# Mutating a minibinder against a flavin reductase like domain-containing protein

The target was a flavin reductase like domain-containing protein.

Target sequence: MSQLSDDFRTAFRHHPAGVALITATVDEVPYGLTISSLASLSIAPVSVSFSLSKESGAAGAVLAATSFMIHMLGEEHEELATNFARPGAPRFTPEQNFQFLPTGEPYLAGAPIAFRSSIHSSISVGGSRLIAAEVHEIIQGTPQQHLLHQDRRYLRLSGLHSGIQQA

Starting binder: QPLFSYTPDDLAAYARLKPLLKRVLYYIDNGDDEDALAAIDEALEALEREPASPRFRKWFRADMEWAREFVRERMARQ

Folding the sequences together gives this model.
Amino acid sequence: MSQLSDDFRTAFRHHPAGVALITATVDEVPYGLTISSLASLSIAPVSVSFSLSKESGAAGAVLAATSFMIHMLGEEHEELATNFARPGAPRFTPEQNFQFLPTGEPYLAGAPIAFRSSIHSSISVGGSRLIAAEVHEIIQGTPQQHLLHQDRRYLRLSGLHSGIQQA
Amino acid sequence: QPLFSYTPDDLAAYARLKPLLKRVLYYIDNGDDEDALAAIDEALEALEREPASPRFRKWFRADMEWAREFVRERMARQ
């Protein structure tokens, strides 16, 4: 492992990021993965970007799906985000409150915002893939403070906002 | 368009399977790979005794196979 690679990982560990959940259904089997790379890309066409670090398992399912859901997670979803990032943890359990669109995509109704999307284009870099995805539908769910991640921890800004509410 | 969710039989099946899922996670988290594989097999056997819907069965098997793939990949790197 190079010094540059180590320094790079350390630098990005400190970078605060929003937490999203991508879900897809392929051959009637649901898949999901937690990401922290979601970014706005364009408004014409309405698009986002994100990266996938593997092309198998859940990431492979996203690449194979006709369309998929991208959920911006709320603070109540900390455990859910952990479970979808944690190997072996249960996924799509009844307690996780997924519903399914007529086209099969798992939908998290409690998420503050969700996008039904499809891949527009992608670029491979090493073992990773950068995705540009077109957004076809925006579904608003339960309003709440969005979940953030930094320094290998989830952050809860709602407590800080309560302390700064007078502003 | 109408959304769909789990049946009452699926909910009952999940309640009975949940302790086994917790054991799988426990072994994975502790690095007890052989025990994790055995717990995964036990959970899949227990699923076969549940009157759950075909969709629930398919999803549960996929979760257990996902866990198995992770454990096997970790064992292969040792």

Every structure and effect on binding below was a computed estimate, and none was measured.

## Trial 1: Q1V and K18N

Flagging Q1V with K18N: probably looser in the prediction than the starting design, which remained the incumbent. Binder Gln1 had rested on target Pro102, and Lys18, in binder helix 1, had formed a salt bridge with target Glu95. The variant could not be placed reliably. Losing the charge pair was a plausible cause, though the two mutations were not separated.

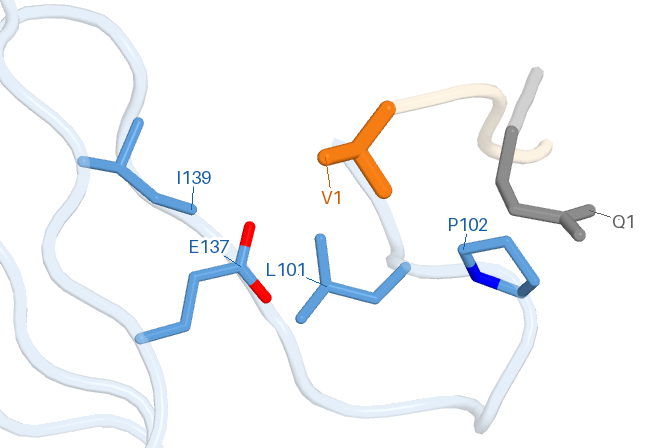
Q1V, with the variant overlaid on the earlier pose, showing the old side chain in gray, the new in orange, and target Leu101, Pro102, Glu137 and Ile139 in blue. Throughout, dashed lines are the polar contacts of just the one model drawn; the text goes by what most predictions agree on, which may be fewer bonds.

## Trial 2: D63Q

The predicted grip of the D63Q variant tightened greatly, making it the incumbent. In binder helix 3, Gln63 kept the aspartate's hydrogen bond to the backbone of target Arg91 but gave up the salt bridge. Binder Trp59 gained packing against target Phe92 and Thr93, as did binder Ala62 against target Val29. A neutral amide may have been easier to bury than a carboxylate, letting the helix settle more snugly.

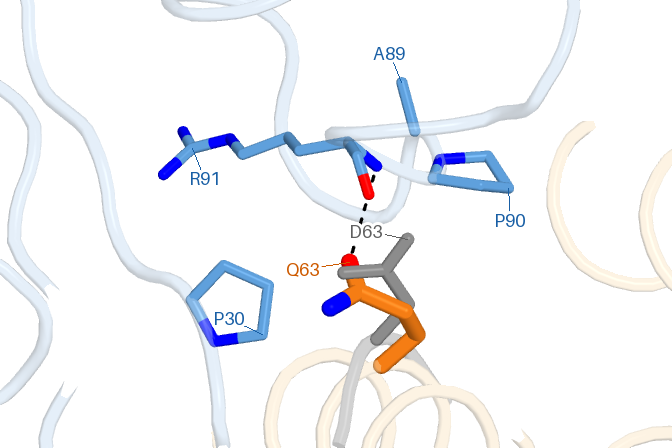
D63Q beside target Pro30, Ala89, Pro90 and Arg91.

## Trial 3: A62L

As for A62L, the binder was predicted to bind worse, and the mutation was dropped. Leu62 kept the alanine's contact with target Val29 and also reached Tyr31. Binder Trp66 picked up target Ala58, but binder Trp59 lost target Pro30, suggesting that the extra bulk disturbed the seating of helix 3.

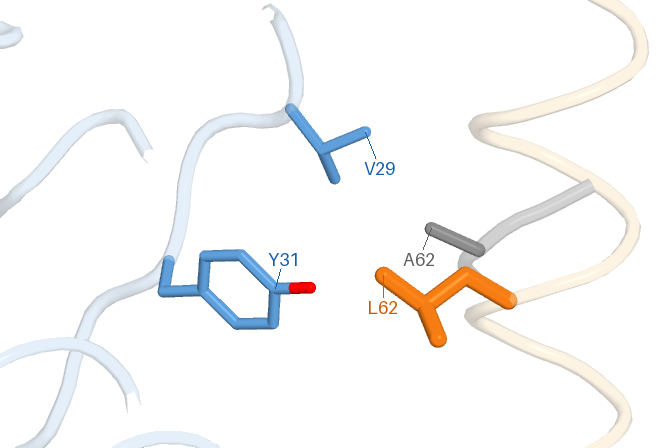
A62L beside target Val29 and Tyr31.

## Trial 4: R49K and W66Q

Flagging R49K with W66Q: probably tighter than the incumbent, as modelled, so both were carried forward. Binder position 49, in helix 2, had no lasting target contact with either residue. In helix 3, Trp66 had only grazed target Arg91, whereas Gln66 lay against target Tyr31. Binder Leu25 also gained target Gly88. The smaller, polar side chain at 66 seemed the likelier contributor, although this trial did not isolate it.

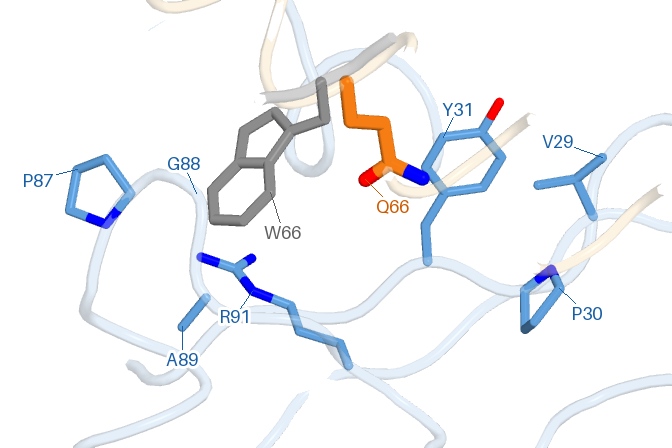
W66Q among target residues including Tyr31, Gly88 and Arg91.

## Trial 5: I28V

The computed grip of the I28V variant neither tightened nor loosened, and the incumbent stayed. Both side chains, in binder helix 1, merely brushed target Pro87 and Gly88, so trimming a carbon apparently cost little.

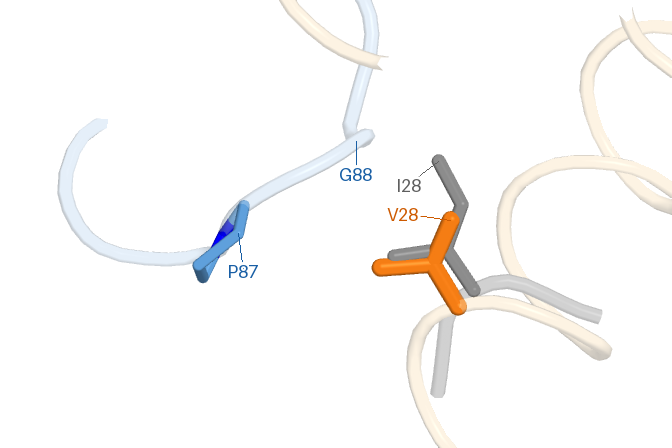
I28V near target Pro87 and Gly88.

## Trial 6: E45A

As for E45A, the binder was expected to bind about as well as before, and the mutation was not kept. Neither residue at this helix 2 position steadily engaged the target, which probably explained why the charge was dispensable.

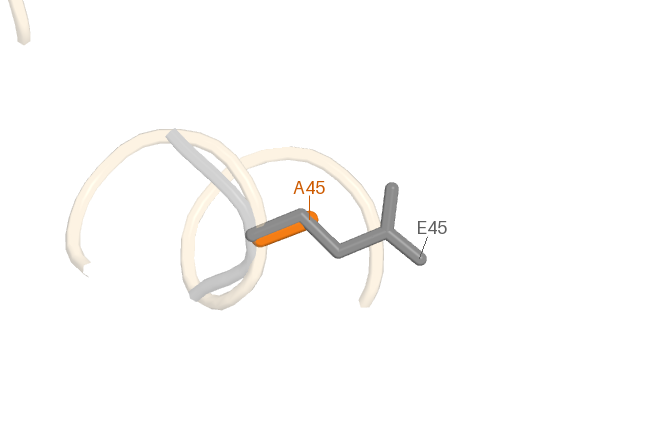
E45A, with no target residue near enough to draw.

## Trial 7: L25G and E69K

Flagging L25G with E69K: predicted to be looser than the incumbent, which stood. Leu25, in binder helix 1, had packed against target Arg86, Gly88 and Ala89, and glycine kept none of this. In helix 3, Lys69 lost the glutamate's faint contact with target Ser56 and Gly57. The missing leucine looked the greater loss, and glycine can also destabilize a helix, but either mutation could have contributed.

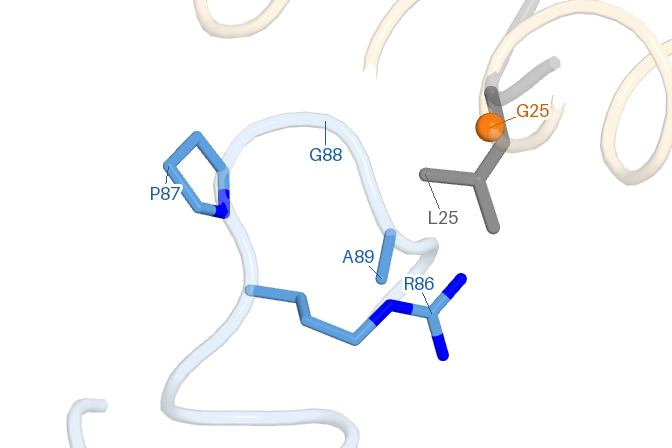
L25G opposite target Arg86, Pro87, Gly88 and Ala89.

## Trial 8: Q1S

The modelled grip of the Q1S variant was essentially unchanged, leaving the incumbent in place. By this stage binder Gln1 had no persistent target contact, and serine only skimmed target Gln99. The tip of the chain seemed to matter little.

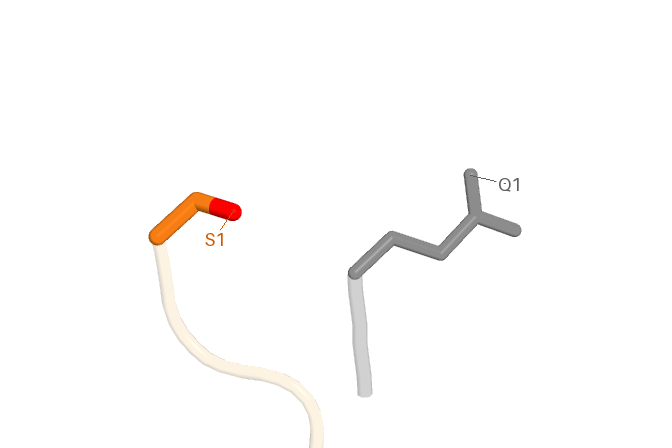
Q1S, with the old binder overlaid on the new pose and no target residue within drawing range.

## Trial 9: L25R and K58E

As for L25R with K58E, predicted binding ended up far worse, and both were discarded. Binder Arg25 still touched target Ala89 but put a positive charge next to target Arg86. In binder helix 3, Lys58 had hydrogen-bonded to the target's Asp27 backbone, paired with its Glu28 and leaned on its Val29; Glu58 hardly reached Glu28. Each mutation brought like charges together, so repulsion at either site could have compounded the lost contacts.

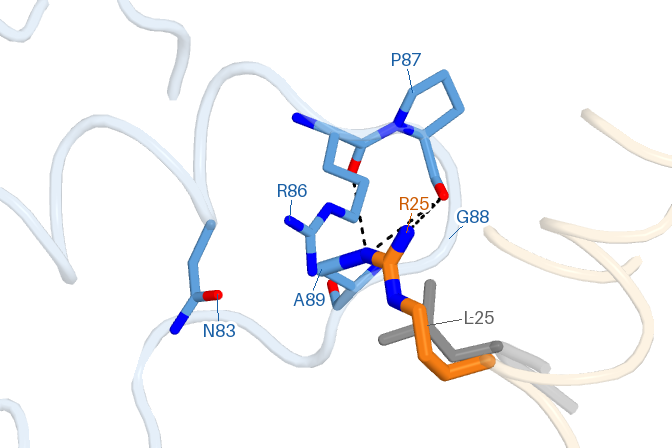
L25R near target Asn83, Arg86, Pro87, Gly88 and Ala89.

## Trial 10: L25M and D41E

Flagging L25M with D41E: probably indistinguishable in predicted binding from the incumbent, which was retained. Binder Met25 preserved the packing against target Arg86, Gly88 and Ala89 and added Pro90, while binder Ala67 gained target Gly88. Position 41, in binder helix 2, stayed off the interface. Methionine appeared to be an adequate hydrophobic substitute, although the added contacts brought no evident benefit.

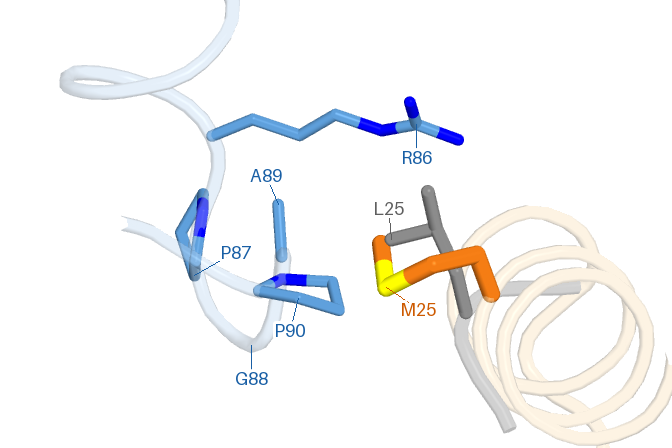
L25M alongside target Arg86 through Pro90.

## Trial 11: Y14N and L25E

The predicted grip of the variant carrying Y14N and L25E loosened sharply, and neither was kept. In binder helix 1, Asn14 retained the tyrosine's hydrogen bond to target Glu95 and its contact with Pro94, but lost packing against Thr93 and Glu95. Binder Glu25 formed a salt bridge with target Arg86 and kept Ala89, but lost Gly88. Binder Trp59 and Gln63 both gained packing against target Arg91. These gains apparently could not make up for the aromatic ring, the leucine, or both.

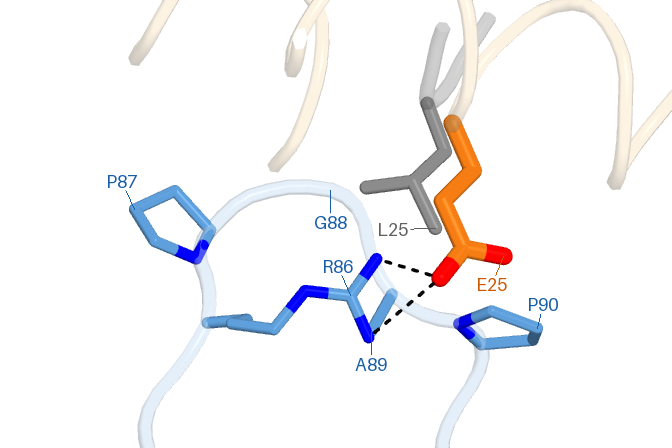
L25E alongside target Arg86 through Pro90.

## Trial 12: F4L and F70I

As for F4L with F70I, the binder was computed to bind worse, so the incumbent held. Leu4, in the binder's N-terminal loop, still met target Phe100, and Ile70, in helix 3, still met target Pro87. Binder Leu25 lost target Gly88. The contacts explained little, though a flat aromatic ring may cover proline better than a branched side chain does.

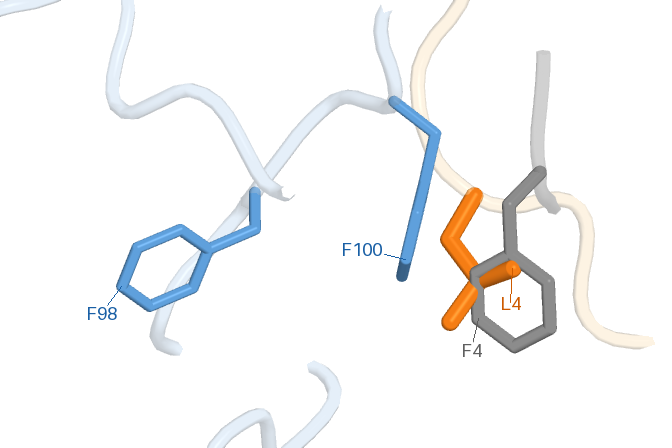
F4L beside target Phe98 and Phe100.

## Trial 13: F4L and Y6F

Flagging F4L with Y6F: modelled as about level with the incumbent, and not adopted. Binder Leu4 only lightly touched target Phe92 and Phe100. Without its hydroxyl, binder residue 6 lost the hydrogen bond to the target's Phe92 backbone but stayed against Pro94. The loop may have compensated, since binder Gln1 gained a backbone-to-backbone hydrogen bond with target Phe100, and binder Leu3 reached target Pro30 and Phe92. Tolerance of F4L here pointed toward F70I as the liability in trial 12.

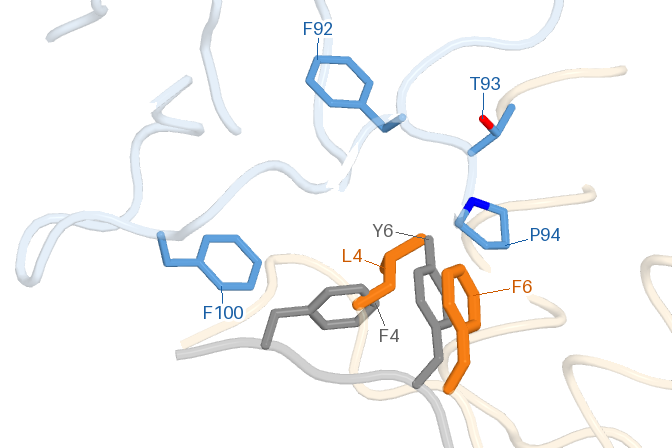
Y6F and F4L near target Phe92, Thr93, Pro94 and Phe100.

## Trial 14: L3Q

The expected grip of the L3Q variant neither tightened nor loosened, and the incumbent remained. Binder Leu3 had lain across target Phe100, Leu101 and Pro102, whereas glutamine just grazed target Gln99. That hydrophobic packing was apparently worth less than its extent suggested.

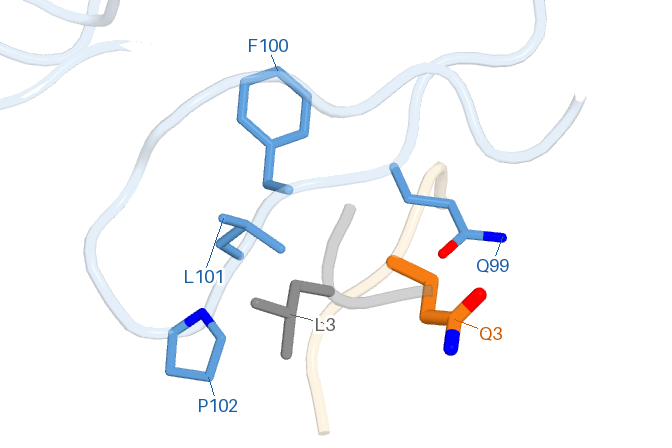
L3Q beside target Gln99 through Pro102.

## Trial 15: L3Y and A15P

As for L3Y with A15P, the binder ended up far worse in predicted binding, and both were rejected. No trustworthy pose emerged, so the new contacts were unknown. Binder Ala15 had made no steady target contact, but proline there could have distorted helix 1 between Tyr14 and Lys18, which both engaged target Glu95. A poor fit for the bulky Tyr3 could not be excluded.

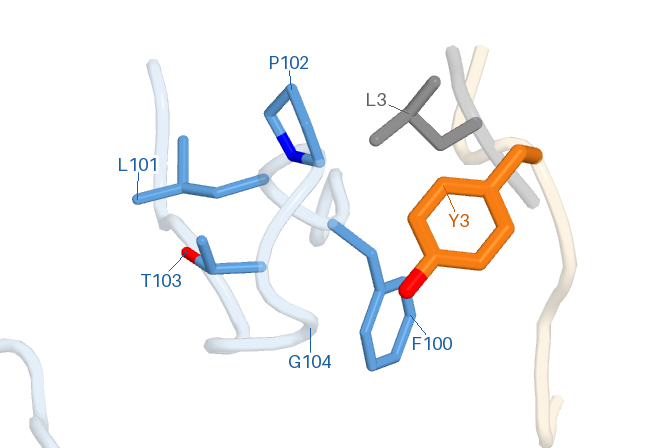
L3Y with target Phe100 through Gly104.

## Trial 16: L3A and Q66W

Flagging L3A with Q66W: probably looser, by the prediction, than the incumbent, which stayed. Binder Ala3 traded the leucine's packing for glancing contact with target Gln99 and Phe100. The restored binder Trp66 rested on target Arg91 instead of Tyr31. Since L3Q had been tolerated, the return to tryptophan was the likelier cause, in agreement with trial 4.

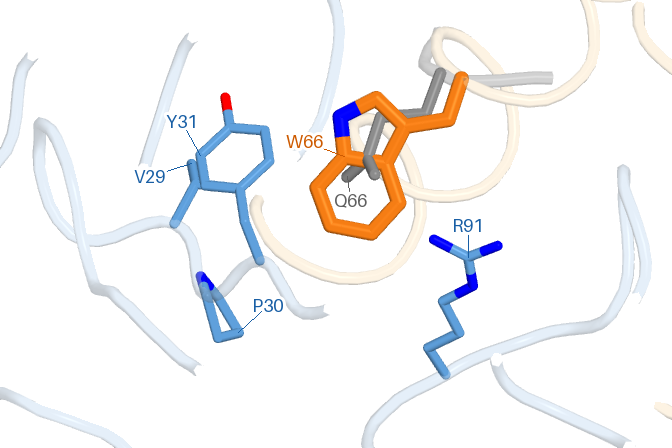
Q66W near target Val29, Pro30, Tyr31 and Arg91.

## Trial 17: L3G and F4L

The computed grip of the variant with L3G and F4L stayed about the same, and neither was carried forward. Binder Gly3 made only marginal contact with target Phe98, Gln99 and Phe100, while binder Leu4 maintained the packing against Phe100. The side chain at position 3 again seemed dispensable.

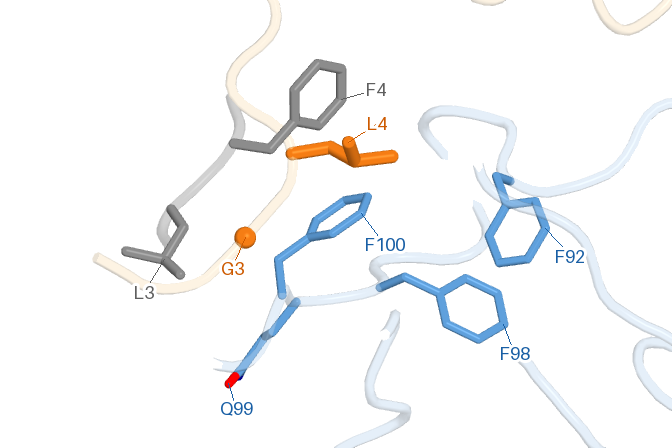
L3G and F4L near target Phe92, Phe98, Gln99 and Phe100, with the old binder overlaid on the new pose.

## The final design and what the target favored

The best design carried R49K, D63Q and W66Q, and was predicted to bind far better than the start, with a confidently modelled interface.

Final binder: QPLFSYTPDDLAAYARLKPLLKRVLYYIDNGDDEDALAAIDEALEALEKEPASPRFRKWFRAQMEQAREFVRERMARQ

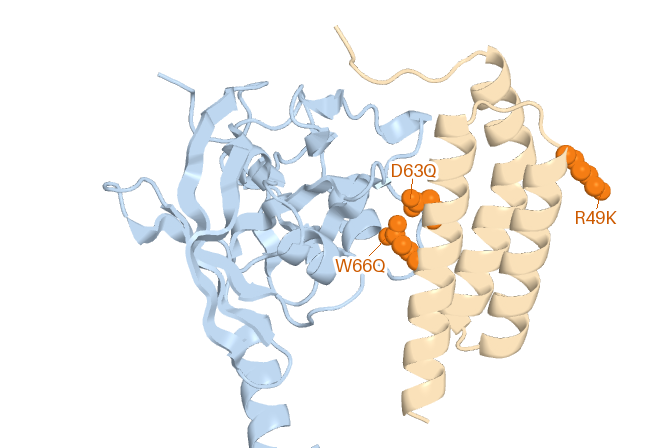
The whole final complex, with the target pale blue, the binder pale orange and the side chains that differ from the start as orange spheres.

The predictions favored a binder that covered the target's Arg86 to Glu95 stretch and the neighboring Asp27 to Tyr31. On binder helix 3, the clearest preferences were neutral glutamine over aspartate at 63, bonded to the target's Arg91 backbone, and small alanine over leucine at 62. Both went with fuller packing by binder Trp59. Paired mutations suggested, less firmly, glutamine over tryptophan at 66, a positive residue at 58 facing target Glu28, and an aromatic ring at 70 against target Pro87.

On binder helix 1, also judging from paired mutations, the predictions favored tyrosine at 14, lysine at 18 opposite target Glu95, and hydrophobic leucine or methionine at 25. Binder Leu11, Leu21, Asp29, Trp59 and Glu73 contacted the target but were never varied. The N-terminal loop tolerated several smaller or more polar side chains.

The predictions argued against glycine or either charge at binder position 25, an acid at 58, added bulk at 62 and proline within helix 1. A salt bridge was no guarantee of better modelled binding: the largest gain came from a mutation that gave one up while the packing around it grew.